The binder covers a surface of HypA, a hydrogenase maturation factor from Clostridia, that runs from an exposed strand and the helices beside it to a loop bearing aromatic side chains. The starting design is an 80-residue minibinder that lays its N-terminal strands along the target strand and brings two helices against the loop. Nothing here was measured: every structure and outcome comes from a prediction model.

Target sequence: MHETALMYDILRTLEASAEENNIEEITELKLVIGSLSSILPDALRFAFDSFKGSPPLAKDAVLEIEERKPEALCKSCGCSFTIEDPWKFFCPQCGGADIKIDGGEELYIEYYKGRERTVDSKEN

Starting binder: GIKEIRMLLPGPGANRARVLKELAILMLKVVSRPDFKAIVRAFIDRQPPEDRPLFYEIFRKFVAQWREVEAARTGRPPPQ

The predicted pose of the binder on its target:
Amino acid sequence: MHETALMYDILRTLEASAEENNIEEITELKLVIGSLSSILPDALRFAFDSFKGSPPLAKDAVLEIEERKPEALCKSCGCSFTIEDPWKFFCPQCGGADIKIDGGEELYIEYYKGRERTVDSKEN
Amino acid sequence: GIKEIRMLLPGPGANRARVLKELAILMLKVVSRPDFKAIVRAFIDRQPPEDRPLFYEIFRKFVAQWREVEAARTGRPPPQ
């Protein structure tokens, strides 16, 4: 449910940018999503599909998602591991809590692609 | 033609993702303290009201994970 609201907000941001850059419709969107964001990529794809063909998205628009997971290091036993869920942080080897966490909080629009508006595009 | 616009701009919810990471780091740092839950609640309650339900859900799941880890470390069954 909140992934739909997130996608709507992303598309509002893109609409403003597309207007500034003389883009008639968006054909590709690239997002980078860290696993600590608690955003479910599949739910976000579903939301995107529901908006395709409505401004600013072209009917054939595609969504690219790059998922990034945090890397963790247990300072007690030296175990390196990836954090898969935003609440599972304890060392899987020793159960320790002395964990260094790198990355995983990414949530940004990398780029979009769109069709440039022609001089003779219909205007009202 | 097709034009690419590079934004490299934090999307909606980027601040929430950063705060979630801060929450995780805080919980790990204080989990062994007797006042750990009060410290974490104070942190969550300073956040925007719309984000608190998510942070409390993660906090509850973290506590459950900690109980399982402690049970495994001590050889006792998980609490409850």

Each mutant carries one or more swaps in the binder and is compared with the working design, the best one up to that point.

Problem: Binder Q65, in the third helix, lies against target K88 and F90. What does Q65N do?

Solution: The mutant is predicted to bind more tightly, and becomes the working design. The shorter amide keeps K88 and lets go of F90. Elsewhere, binder L8 meets target Y108 but loses its backbone hydrogen bonds to I109 and E110, and binder K21 loses one to target G103. These contacts do not explain the gain.

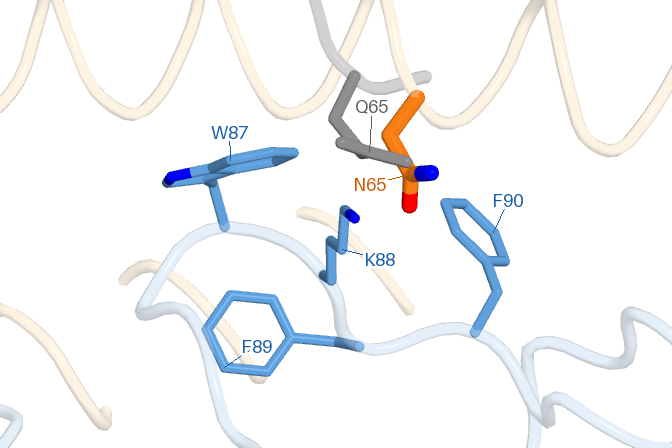
Q65N beside target K88 and F90, with the old side chain gray, the new one orange and target residues blue. In every panel, a dashed line is a polar contact in that particular model; some don't hold up in repeat predictions, and the text doesn't count them.

Problem: In the binder's first helix, R16 hydrogen bonds to the backbone of target S37. How does R16E fare?

Solution: It is far less likely to bind, by the model, which cannot place it reliably. Glutamate cannot donate a hydrogen bond as arginine does, and its negative charge may sit poorly near target E105.

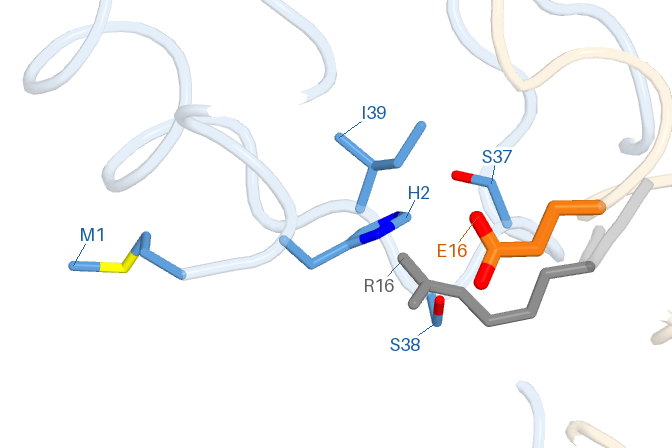
R16E near target S37, S38 and I39.

Problem: Binder K61, in the third helix, rests against target W87. What follows from K61M?

Solution: The result is a large predicted loss, with no trustworthy arrangement of the complex. Methionine is about as long as lysine but uncharged, so perhaps the charge matters, as it can beside an aromatic ring.

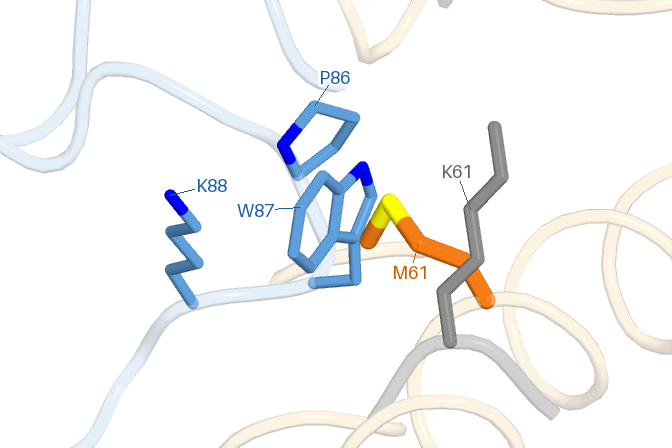
K61M near target W87, with the mutant laid onto the earlier design's pose.

Problem: What happens when G1Y at the binder's tip, L8K in its second strand and L28K in its first helix come together?

Solution: The combination is computed to be highly unfavorable, and its position on the target is uncertain. G1 had a backbone hydrogen bond to target E116, L8 touched Y108, and L28 nestled among F89, F90, A97 and I99. A charge in that greasy patch is a plausible culprit, but no swap is tested alone.

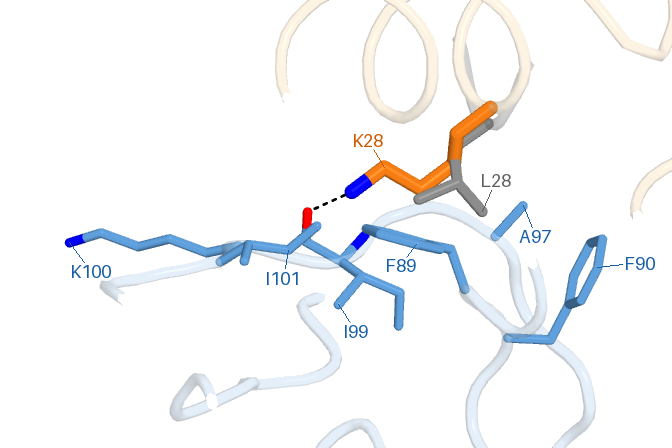
L28K among target F89, F90, A97 and I99.

Problem: Binder A17, in the first helix, faces target S37 and E105. What is the effect of A17M?

Solution: The mutant is predicted to bind much more weakly, and the model finds no convincing fit. Alanine already reaches both target residues, which suggests little room for a long side chain.

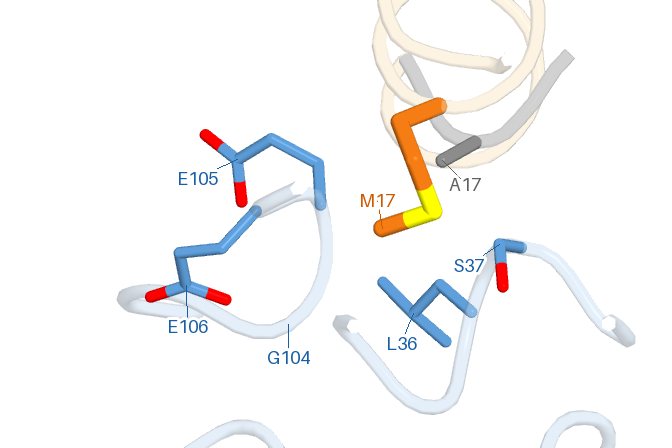
A17M near target S37 and E105, with the mutant laid onto the earlier design's pose.

Problem: V69I adds one carbon where the binder's third helix meets target F90 and G95. Does it matter?

Solution: Yes, it brings a predicted loss. Isoleucine keeps both contacts, but binder R73, a turn along, loses touch with target G95. The extra bulk may nudge the helix away.

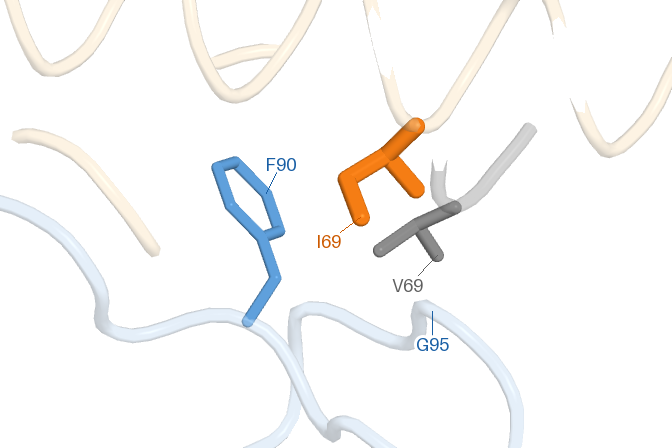
V69I beside target F90 and G95.

Problem: How does the binder respond to I2E and I5V in its first strand, together with A17K in its first helix?

Solution: By the model it is much less likely to bind, and no dependable complex emerges. I2 had lain along target K113 and R115, I5 against N21 and Y112, and A17 against S37 and E105. Crowding at position 17 would fit the A17M result, though the strand swaps could contribute.

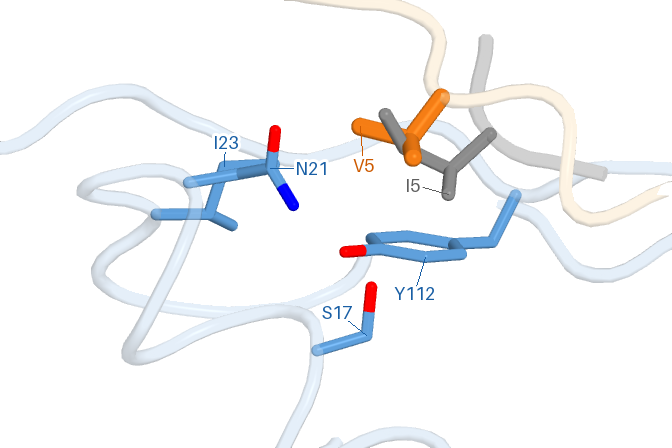
I5V near target N21 and Y112.

Problem: Binder K21, in the first helix, touches target L36 and I101 and forms a salt bridge with E105. What comes of K21E?

Solution: The swap is computed to be unfavorable. Glutamate lies against target K100 and I101 and hydrogen bonds to the I101 backbone, but the salt bridge and the L36 contact are gone. Binder R16 picks up target L36 and E105, while binder A17 loses S37 and E105 and binder L28 loses I99. Reversing the charge seems to shift the helix.

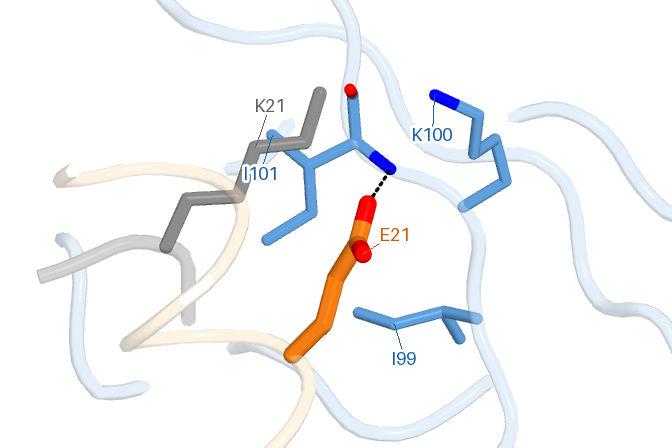
K21E near target K100 and I101, with the old binder laid onto the new pose.

Problem: One mutant combines I2L in the first strand with A24I and L28A in the first helix. What is the net effect?

Solution: It is predicted to bind more weakly. I24 reaches target L36, P86 and I101 as well as F89, but A28 keeps only F89, giving up F90, A97 and I99. L2 merely grazes the target, and binder V69 loses target G95. New contacts from binder M27, I58 and F62 apparently fail to compensate, though the blame cannot be divided.

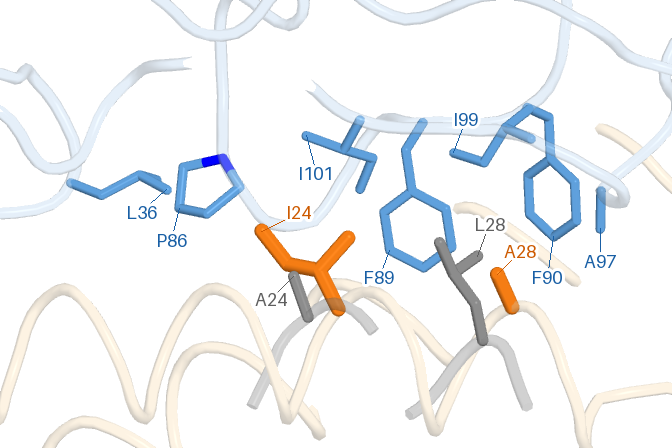
L28A and A24I near target F89, F90, I99 and I101.

Problem: Binder P12, in the loop after the strands, now only brushes target M1. What does P12W bring?

Solution: Predicted binding is about the same. Tryptophan spreads over target L6, D9, I10, T13, Y108 and I109, so a wider contact does not ensure a better design. Proline is kept.

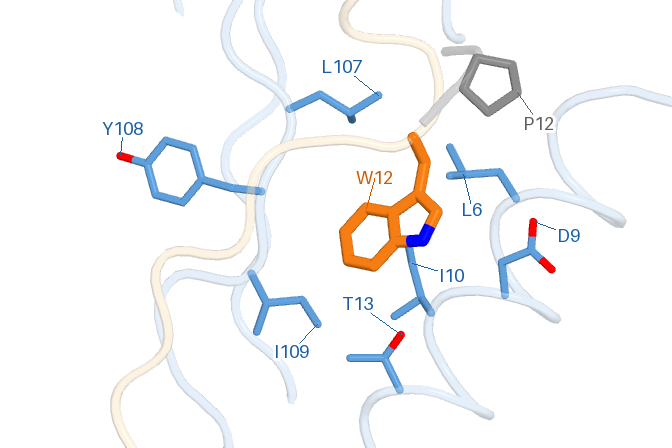
P12W near target L6, I10 and Y108, with the old binder laid onto the new pose.

Problem: Binder L8, in the second strand, leans on target Y108. What about L8V?

Solution: A large predicted loss follows, and the model cannot settle on a binding arrangement. Valine normally suits strands, so this is hard to explain. Its branch close to the backbone may fit this spot poorly.

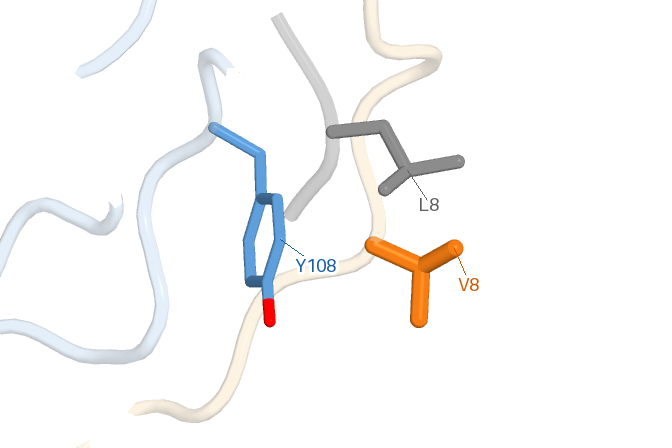
L8V beside target Y108.

Problem: What results from I5V and L8N in the binder's strands, with G11L in the following loop?

Solution: The trio is computed to be favorable, and all three swaps enter the working design. V5 keeps isoleucine's contacts with target N21 and Y112. N8 gives up Y108 but restores the backbone hydrogen bonds to I109 and E110. Where glycine had no steady contact, L11 lies against target I10, L107, Y108 and I109 and hydrogen bonds to the L107 backbone. Binder K3 also gains a hydrogen bond to target N21, and binder I58 meets P86. Fuller strand pairing and hydrophobic burial plausibly help, but no single swap can be credited.

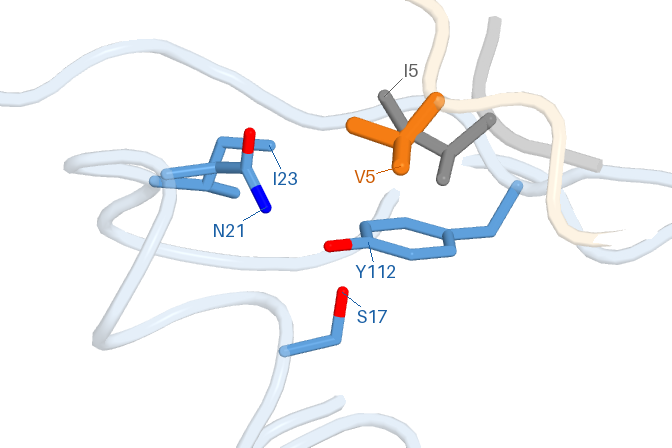
I5V near target S17, N21 and Y112.

Problem: Binder L9, in the second strand, forms a backbone hydrogen bond with target I109. How does L9R compare?

Solution: The model sees no real change, and leucine stays. Arginine adds a contact with target T13 and keeps the hydrogen bond, which needs no particular side chain.

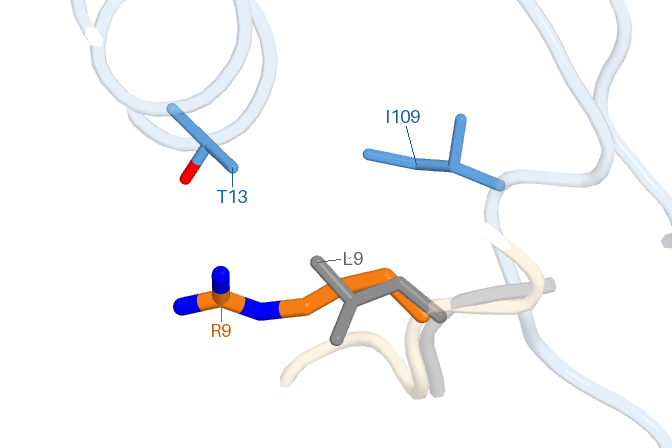
L9R near target T13 and I109.

Problem: Binder E4, in the first strand, lies over target Y111 and K113. What does E4R do?

Solution: It is computed to be roughly neutral, and is not adopted. Arginine keeps both contacts despite bringing a like charge near K113, while binder R6 loses target Y111. Water probably screens the charges here.

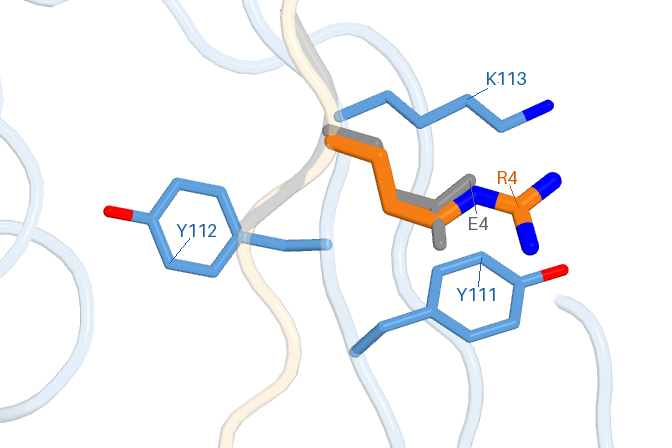
E4R over target Y111 and K113.

Problem: On the same strand, binder R6 forms a salt bridge with target E110 and touches Y111. What follows from R6T?

Solution: Predicted binding hardly moves, so R6 remains. Threonine scarcely reaches either target residue. The salt bridge may be worth little, or threonine's liking for strands may offset its loss.

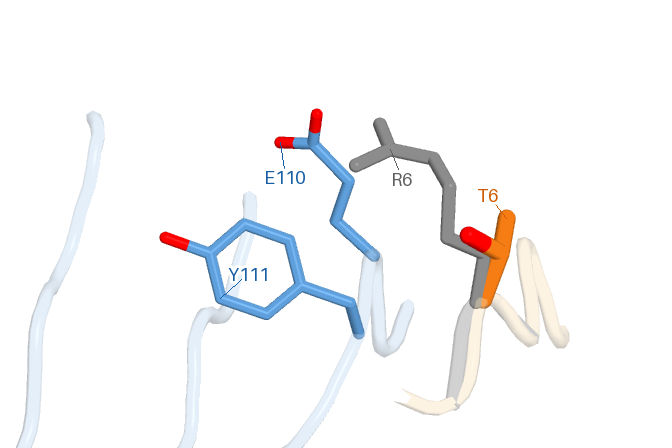
R6T near target E110 and Y111.

Problem: How do K3R in the first strand, L11V in the loop and R73M in the third helix fare together?

Solution: This mutant is less likely to bind, by the model. R3 keeps lysine's contacts and adds a hydrogen bond to target N21. V11 keeps leucine's and adds target L6, while M73 settles against C94 and G95. Binder K21 also hydrogen bonds to target G103. These added contacts leave the loss unexplained.

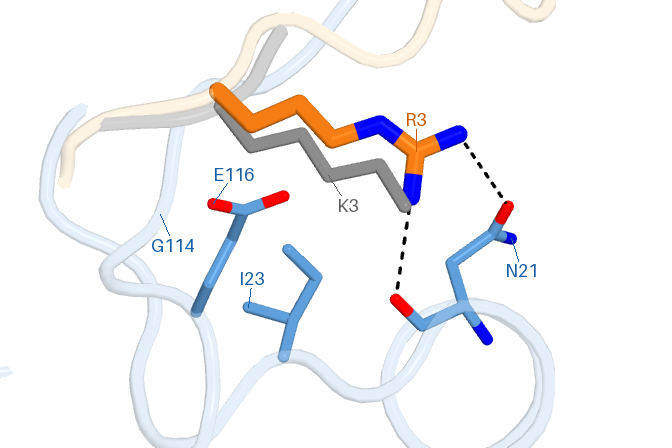
K3R near target N21, I23 and E116.

Problem: Binder P12 now rests against target L6. What is the effect of P12L?

Solution: There is no clear predicted gain or loss, and proline stays. Leucine only skims target L6, D9 and L107. Together with P12W, this suggests a tolerant position.

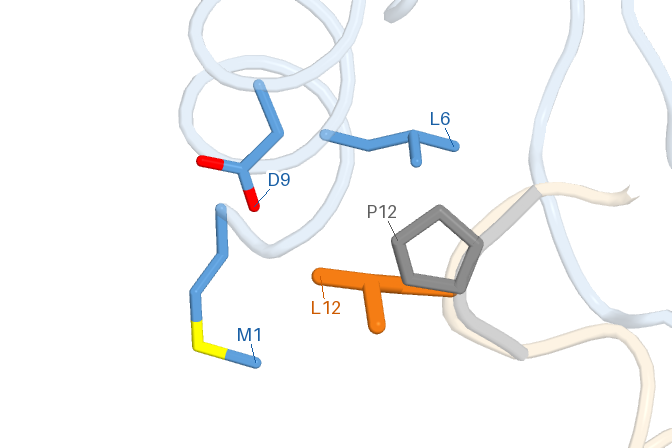
P12L near target M1, L6 and D9.

Problem: Next in the loop, binder G13 just grazes target L107. What does G13L change?

Solution: Little changes in predicted binding, and glycine is retained. Leucine makes only glancing contact with target I39 and L107, so it probably buries little surface.

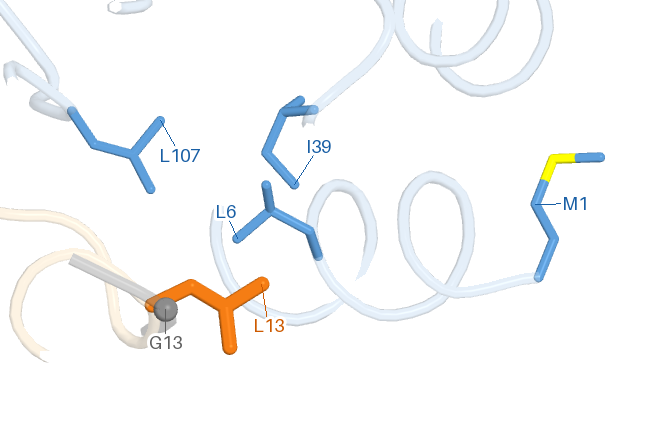
G13L near target I39 and L107.

Problem: Binder F62, in the third helix, sits against target F89 and F90. What does the added hydroxyl of F62Y do?

Solution: The mutant is predicted to bind more weakly. Tyrosine keeps F90 but trades F89 for W87, and binder N65 loses target K88. The polar hydroxyl may push the ring out of its nonpolar seat.

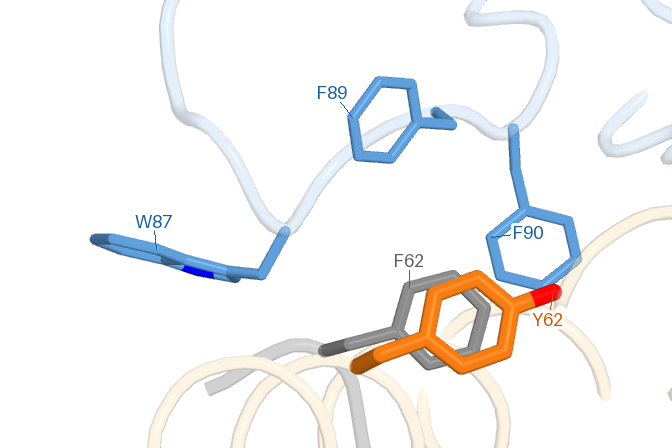
F62Y near target W87, F89 and F90.

The best design overall carries I5V, L8N, G11L and Q65N. It is predicted to bind far more tightly than the start, and the model is confident of its interface.

Final binder: GIKEVRMNLPLPGANRARVLKELAILMLKVVSRPDFKAIVRAFIDRQPPEDRPLFYEIFRKFVANWREVEAARTGRPPPQ

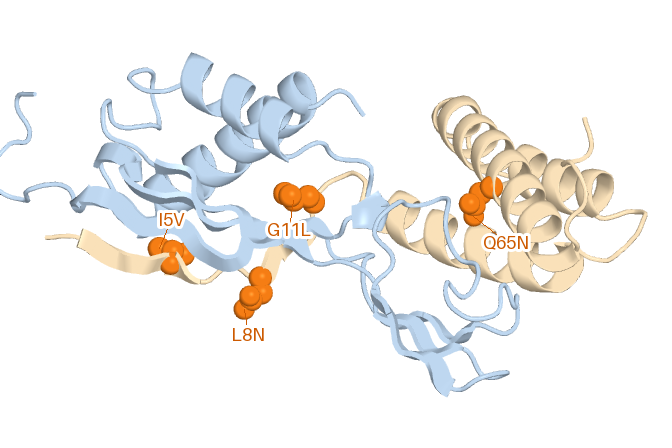
The final complex, with the target pale blue, the binder pale orange and side chains that differ from the start as orange spheres.

The predictions favor a binder that holds this target in two ways. One is backbone pairing along target L107 to E116, with binder V5 against target Y112 and binder L11 against I10, L107, Y108 and I109. Asparagine at binder position 8 belongs to the favored combination, whereas valine there is best avoided. Binder positions 4, 6, 9, 12 and 13 tolerate the swaps tried, with no predicted gain.

The other is nonpolar packing around target F89 and F90, supplied by binder A24, L28, V31, F62, W66 and V69. Here the predictions favor phenylalanine over tyrosine at 62, valine over isoleucine at 69 and asparagine over glutamine at 65. Leucine at 28 looks worth keeping, though it was changed only alongside other swaps. Around this patch, the model prefers positive side chains at binder positions 16, 21 and 61, near target S37, E105 and W87 respectively, and a small one at 17. It disfavors acids at 16 and 21, methionine at 61 and long side chains at 17.